Biochemist: This site on a thioesterase from an Oceanospirillaceae bacterium mixes greasy side chains with charged ones, across helices, strands and loops. How does a 73-residue helical minibinder cover the first kind while accommodating the second?

The target is: MISLEQLKKDYVDVIPVVVKWGEMDAFQHVNNTVYIRYIEDGRLGIFERLGMAEDLRATNKGPIFASITCDYLAPVTYPDTVWVASNIQQTSDKKITLEQVIYSEKLGKLAAKATSLCIYYDYQALRSCEITKNISQALDELNS

The starting binder is: SEEFGRLLSEYISRLFEQASIEEGFRAFMRFADELSARARELAERGEGDDEDERLERFALELARRLLEELRRQ

A model of the two together, with the target as the first chain:
């Protein structure tokens, strides 16, 4: 069993997301598609922390979401606060891999685990590209 | 194509002019994620496991989608 404090030690970025009553389906728990949206919120948050918004504006280069694998471990129900915890690393000159989990405060355990692949992309040239120097440096600093 | 790359660069610039840098970034990333999901769906019919081929198909879908959205404005 993992605690929220241990989660914050094991992951470089951890954000809260309040579960909304409207996110529950007819079976009175959060739909799996909502888990993907929570994971997206965590991914975009860590991208912003790394300076990717500024990098995209300046260079027309940024990540493109390529794939996700998600294991659904436990049902989440309203009311709850979940915590999206993210680790992120450069795994090639063009690739970024995220390992993310959703932790339920109410359940006191992980509700989901996900691995995501993003590929750096030049939106002007319309081809994959190397991760820019600024972002590679930010990734190195975050993981130092 | 070069024409589409230029239009996409203008679209990115417009998003950042109309909103905070964070809002523009999130808007663009969600748009790109939607197109990436569609490109993966199309790639499942093709046999290319090469990431470059999947990205090329994504670029084509992004081009079609962006032009369609610009025409609606």
């Amino acid at each position: 069993m993992i605690s929220l404090e241990q989660l914050k030690k094991d992951y470089v970025d951890v954000i809260p997301v309040v579960v909304k009553w409207g996110e529950m389906d007819a079976f009175q728990h959060v739909n799996n598609t909502v888990y993907i949206r929570y994971i997206e919120d965590g991914r975009l948050g860590i991208f912003e922390r790394l300076g990717m918004a500024e990098d995209l504006r300046a260079t027309n280069k940024g990540p493109i979401f390529a794939s996700i694998t998600c294991d659904y471990l436990a049902p989440v129900t309203y009311p709850d606060t979940v915590w999206v915890a993210s680790n992120i690393q450069q795994t090639s000159d063009k690739k970024i891999t995220l390992e993310q989990v959703i932790y339920s405060e109410k359940l006191g355990k992980l509700a989901a685990k996900a691995t995501s692949l993003c590929i750096y992309y030049d939106y002007q040239a319309l081809r994959s590209c190397e991760i820019t120097k600024n972002i590679s440096q930010a990734l190195d600093e975050l993981n130092s | 194509s070069e024409e589409f790359g230029r239009l996409l660069s203008e679209y990115i610039s417009r998003l950042f002019e109309q909103a905070s840098i964070e809002e523009g970034f999130r808007a663009f990333m969600r748009f790109a994620d939607e197109l990436s999901a569609r490109a993966r769906e199309l790639a499942e019919r093709g046999e290319g496991d090469d990431e470059d081929e999947r990205l090329e198909r994504f670029a084509l879908e992004l081009a079609r989608r962006l032009l369609e959205e610009l025409r609606r404005q």

Structural biologist: We can compare binder mutants one by one with the current lead, the best design so far. Every structure and binding effect here is a computational judgment, not a measurement.

Biochemist: Binder Met29, in helix 2, rests against target Leu44 and Pro63. True or false: Met29→Lys strengthens binding.

Structural biologist: False; predicted binding gets far weaker, and no reliable pose emerges. Burying a charge against that nonpolar patch is probably too costly.

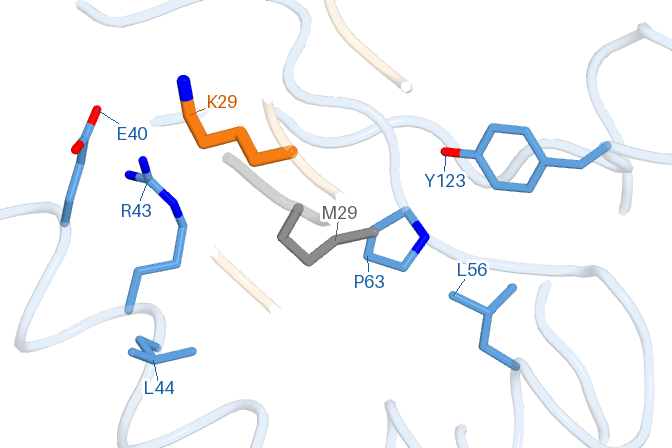
Met29→Lys near target Leu44 and Pro63, with the old side chain gray, the new one orange and target residues blue. These views use one predicted model apiece and draw its polar contacts as dashes; only those that persist from model to model count as bonds in the text.

Biochemist: Binder Phe25 contacts target Phe47, Glu48, Met52, Ala53 and Leu56. Is Phe25→Val expected to increase affinity?

Structural biologist: No; a large decrease is expected, with the binder's placement uncertain. Valine is presumably too small to replace the ring.

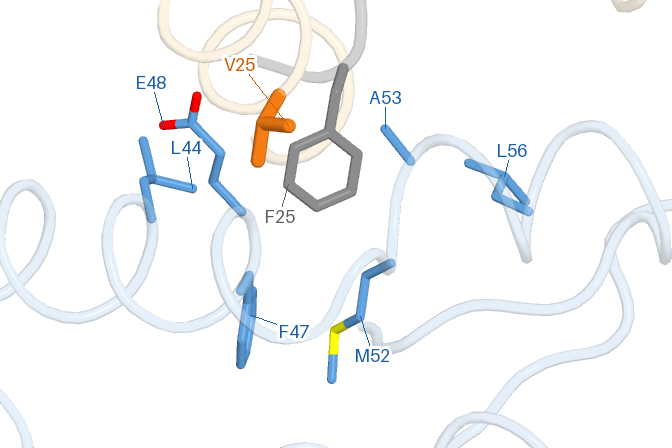
Phe25→Val among target Phe47, Glu48, Met52, Ala53 and Leu56.

Biochemist: Binder Glu22 lies against target Glu48, a like charge. Is binding impaired by Glu22→Asp?

Structural biologist: No, it's predicted to be preserved, and the lead stands. Aspartate still meets Glu48 and also nears target Glu54, so shortening the acid probably relieves no repulsion.

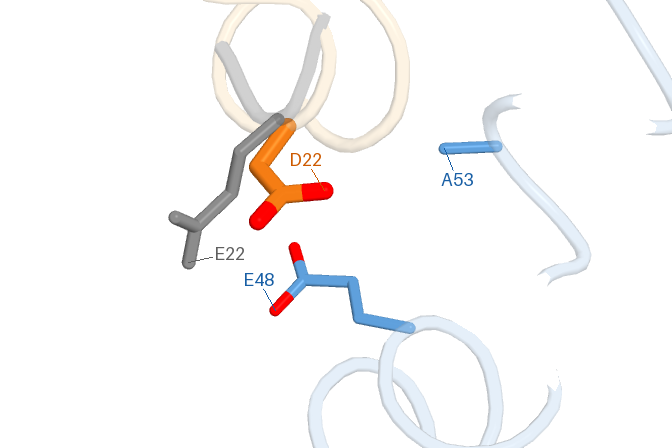
Glu22→Asp beside target Glu48 and Ala53.

Biochemist: Back to binder Phe25 and its pocket around target Phe47 and Met52. Phe25→Ile: keep or toss?

Structural biologist: Toss; modelled binding worsens sharply, again without a trustworthy pose. Together with valine, this suggests that greasiness isn't enough and the pocket needs a broad ring.

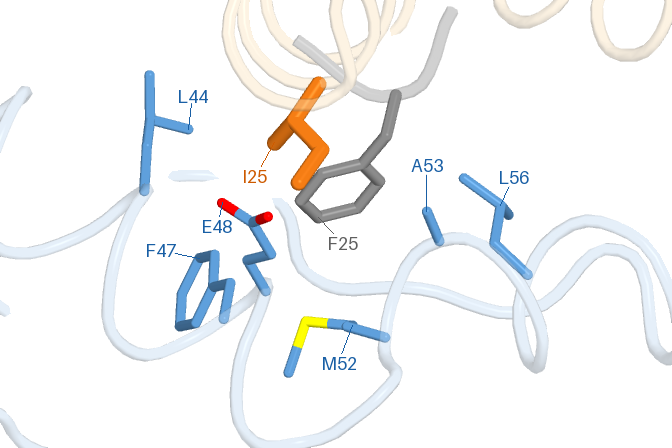
Phe25→Ile among target Phe47, Met52, Ala53 and Leu56.

Biochemist: Binder Ile21, at the start of helix 2, touches target Ala53, Glu54 and Arg57. Up, down or flat for Ile21→Pro?

Structural biologist: Up, by a large predicted margin, making this the current lead. Proline only grazes Ala53, but the binder shifts. Its Phe4 and Leu8 reach target Gln124 and its Ile12 reaches Arg57, while its Arg30 loses a salt bridge to target Glu40. Proline suits a helix's first turn, so the gain may come from better seating of the whole binder.

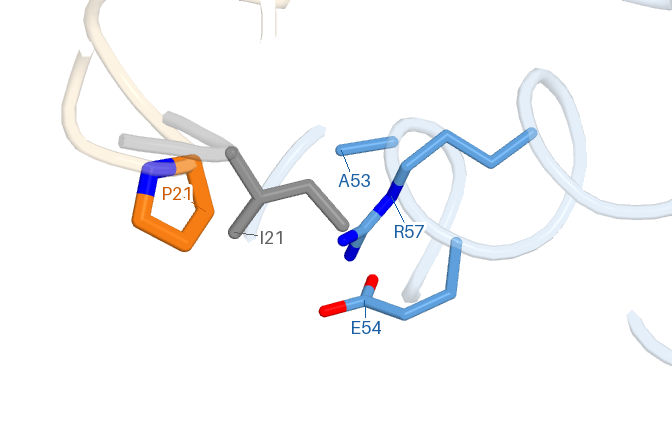
Ile21→Pro near target Ala53, Glu54 and Arg57.

Biochemist: Binder Ser36 touches target Ile64 and hydrogen-bonds to the backbone of Phe65. Evaluate Ser36→Pro: better binder, worse or equivalent?

Structural biologist: A far worse binder, by prediction. Position 36 loses steady contact, and binder Leu35 leaves target Leu126. This proline falls within helix 2, where it likely distorts the backbone.

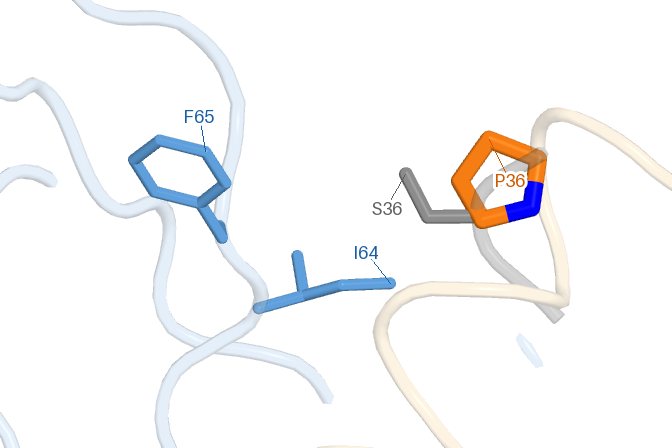
Ser36→Pro beside target Ile64 and Phe65.

Biochemist: Binder Ala39 makes no lasting target contact. True or false: Ala39→Ile strengthens binding.

Structural biologist: False; predicted binding is essentially unchanged, so alanine stays. Isoleucine reaches target Tyr121, but that contact is perhaps too peripheral to matter.

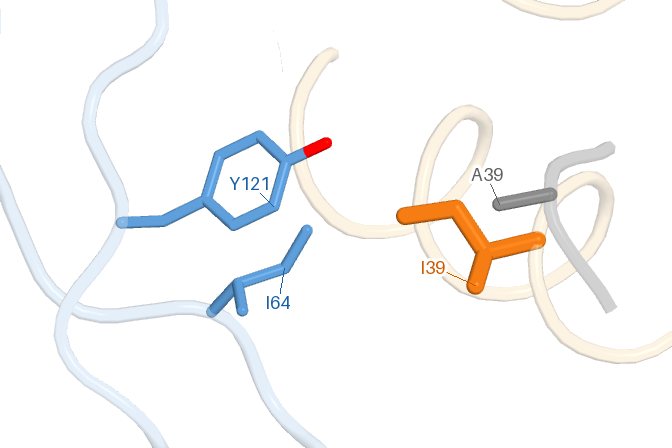
Ala39→Ile near target Ile64 and Tyr121.

Biochemist: Binder Phe28 sits against target Leu56 and Tyr123. Should Phe28→Met increase affinity?

Structural biologist: No; a decrease is expected. Methionine keeps both partners, and its backbone hydrogen-bonds to Tyr123, but binder Glu22, Phe25 and Arg26 lose contacts with target Glu48. The rigid ring may brace helix 2 better than a flexible chain.

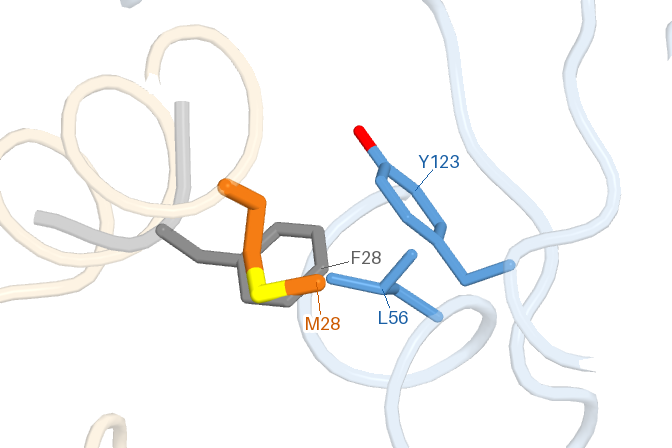
Phe28→Met with target Leu56 and Tyr123.

Biochemist: In the current lead, binder Leu55 in helix 3 just brushes target Tyr121 and Leu126. Does Leu55→Met impair binding?

Structural biologist: Yes, predicted binding is impaired. Methionine brushes only Leu126, and binder Leu35 loses its hold on that residue. Leucine may support its neighbors' packing, though such faint contacts explain little.

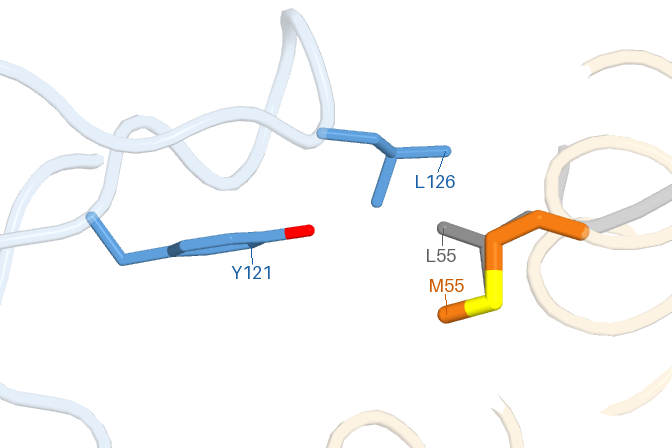
Leu55→Met near target Tyr121 and Leu126.

Biochemist: Binder Glu22 still leans on target Glu48. Glu22→Ala: keep or toss?

Structural biologist: Either; computed binding is unaffected, so the lead keeps glutamate. Alanine scarcely reaches Glu48, suggesting that neither the contact nor the charge counts for much.

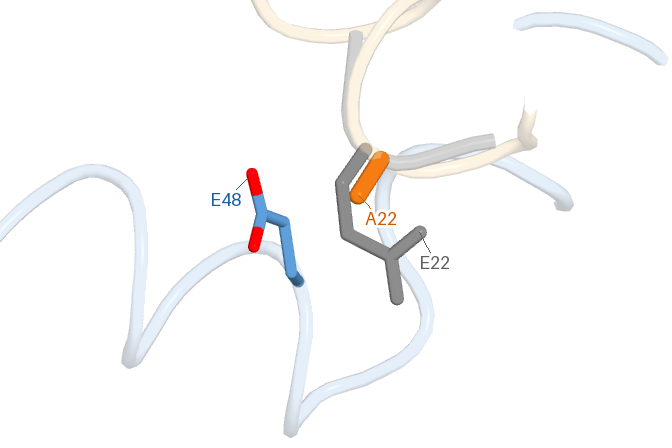
Glu22→Ala beside target Glu48.

Biochemist: Binder Leu8, in helix 1, nestles against target Tyr123 and Gln124. Up, down or flat for Leu8→Arg?

Structural biologist: Far down in the predictions, with no dependable pose. A long, charged side chain probably cannot reproduce leucine's compact fit against the tyrosine.

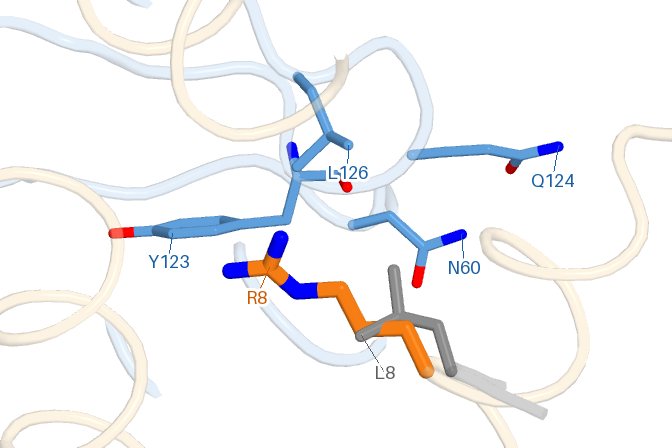
Leu8→Arg, laid onto the earlier design's pose, near target Asn60, Tyr123, Gln124 and Leu126.

Biochemist: Binder Phe4 contacts target Gln124 and Leu126. Is Phe4→Tyr a better binder, worse or equivalent?

Structural biologist: A better binder, as modelled, and it becomes the current lead, with Pro21 carried along. Tyrosine retains both contacts and hydrogen-bonds to the backbone of target Tyr123. The added hydroxyl likely anchors a ring that already fits.

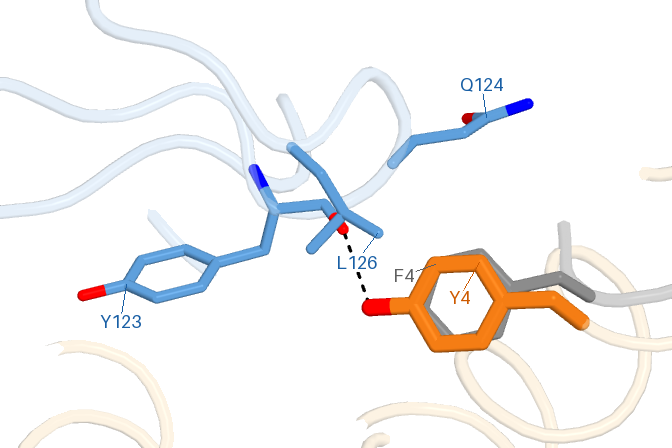
Phe4→Tyr with target Tyr123, Gln124 and Leu126.

Biochemist: In this lead, binder Phe28 still touches target Leu56 and Tyr123. True or false: Phe28→Met now strengthens binding.

Structural biologist: False; predicted binding gets weaker here too. The backbone hydrogen bond to Tyr123 reappears and the same contacts with target Glu48 vanish, which supports the idea that the ring positions helix 2.

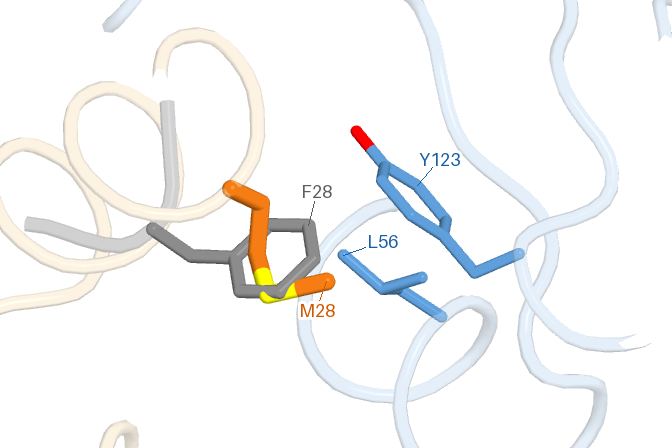
Phe28→Met beside target Leu56 and Tyr123.

Biochemist: Binder Ser36 retains its contact with target Ile64 and its bond to the Phe65 backbone. Is Ser36→Ala expected to raise affinity?

Structural biologist: No change is expected, and serine stays. Alanine touches Ile64 without the hydrogen bond. That bond seems dispensable, so proline's penalty more likely came from disturbing the helix.

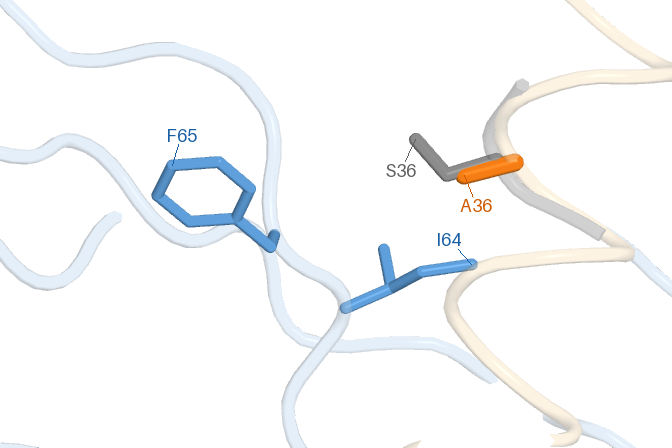
Ser36→Ala with target Ile64 and Phe65.

Biochemist: Binder Tyr4 bonds to the target's Tyr123 backbone and lies against Gln124 and Leu126. Is binding impaired by Tyr4→Lys?

Structural biologist: Yes, severely, in the prediction. Lysine finds no stable partner and the pose moves, taking binder Leu8 off target Gln124 and binder Ile12 off target Arg57. An aromatic ring here apparently holds helix 1 in place.

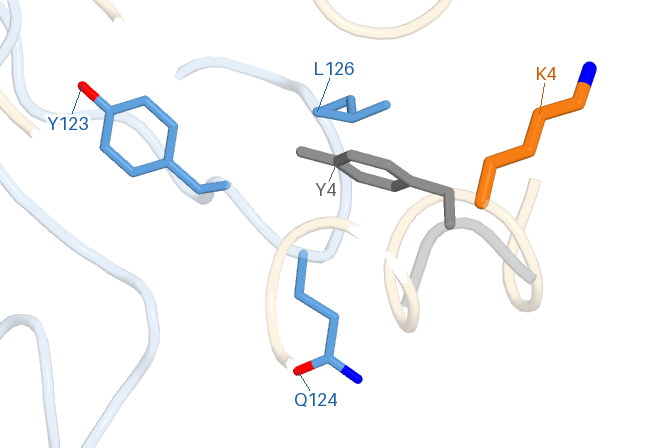
Tyr4→Lys near target Tyr123, Gln124 and Leu126.

Biochemist: Binder Arg40 now only skims target Phe65 and Ala66. Arg40→Met: keep or toss?

Structural biologist: Either; modelled binding is unaffected, and arginine remains. Methionine skims just Ala66, so this position probably contributes little, charged or not.

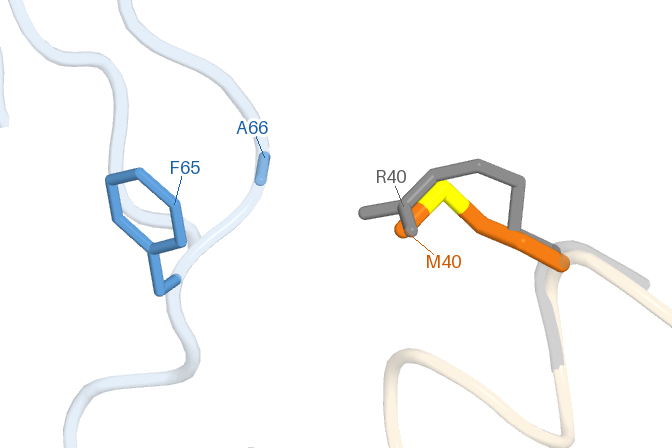
Arg40→Met near target Phe65 and Ala66.

Biochemist: Binder Ala39 still has no steady partner in the Tyr4 lead. Up, down or flat for Ala39→Ile here?

Structural biologist: Flat, by prediction, so it isn't adopted. Isoleucine again meets target Tyr121, showing that an extra contact need not bring a computed gain.

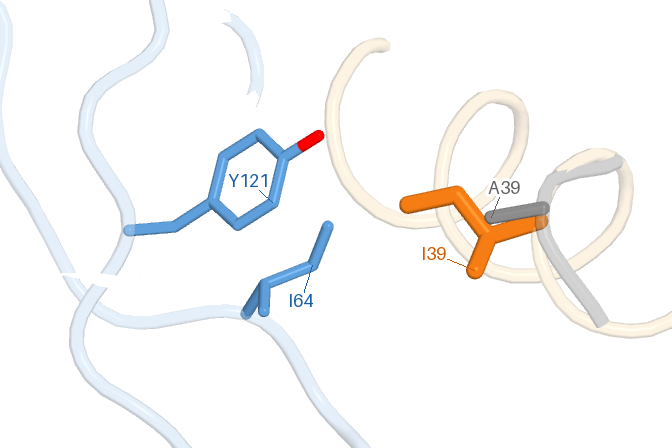
Ala39→Ile beside target Ile64 and Tyr121.

Biochemist: Binder Phe16, in helix 1, covers target Ala53, Leu56 and Arg57. Evaluate Phe16→His: better, worse or equivalent?

Structural biologist: A much worse binder is predicted, and its position can't be assigned with confidence. Histidine's smaller, polar ring is probably a poor cover for this largely nonpolar surface.

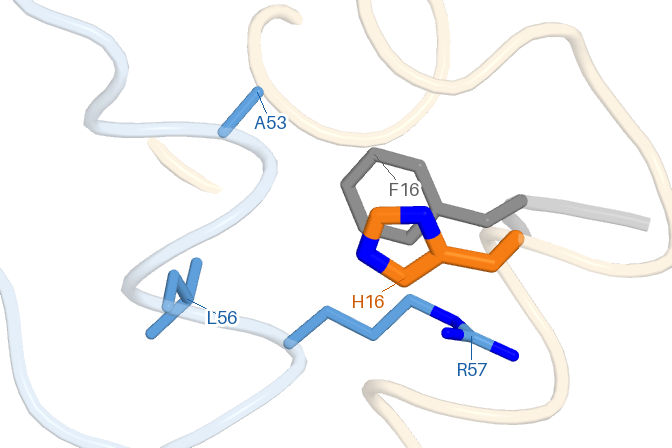
Phe16→His near target Ala53, Leu56 and Arg57.

Biochemist: Binder Glu22 remains against target Glu48. True or false: Glu22→Ser strengthens binding.

Structural biologist: False; predicted binding is essentially unchanged, and the lead stands. Serine hydrogen-bonds to Glu48, while binder Phe25 loses contact with target Pro63. As with aspartate and alanine, the position seems tolerant.

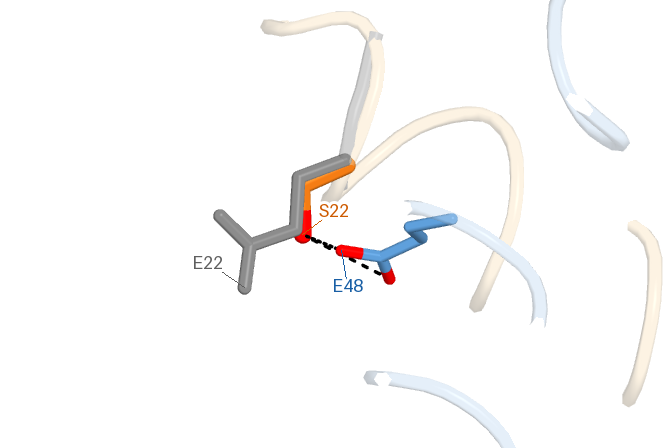
Glu22→Ser beside target Glu48.

Biochemist: Which design comes out best overall?

Structural biologist: The one carrying Ile21→Pro and Phe4→Tyr. It is predicted to bind far better than the start, with a confidently modelled interface.

Its sequence is: SEEYGRLLSEYISRLFEQASPEEGFRAFMRFADELSARARELAERGEGDDEDERLERFALELARRLLEELRRQ

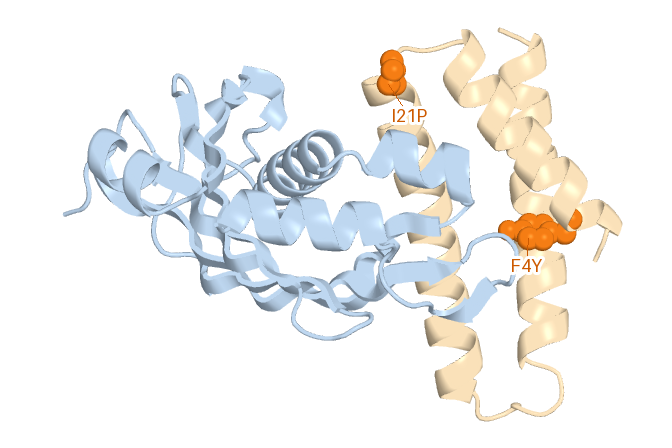
The whole final complex, with the target pale blue, the binder pale orange and the side chains that differ from the start as orange spheres.

Biochemist: So what does this target want from a binder?

Structural biologist: The predictions favor a hydrophobic face built on aromatic rings. That means binder Phe25 against target Phe47 and Met52, binder Phe16 over target Ala53, Leu56 and Arg57, and binder Phe28 against target Leu56 and Tyr123. Binder Met29 and Leu8 supply nonpolar packing on target Leu44 and Tyr123, respectively. Binder position 4 does best with tyrosine, which bonds to the target backbone. Proline is favored at binder position 21, where helix 2 begins, and leucine over methionine at 55.

Binder positions 22, 39 and 40 tolerate the changes tried, and 36 accepts serine or alanine. The predictions argue against positive charges at 4, 8 or 29, against replacing the phenylalanine rings with aliphatic or polar side chains, and against proline within the helix at 36.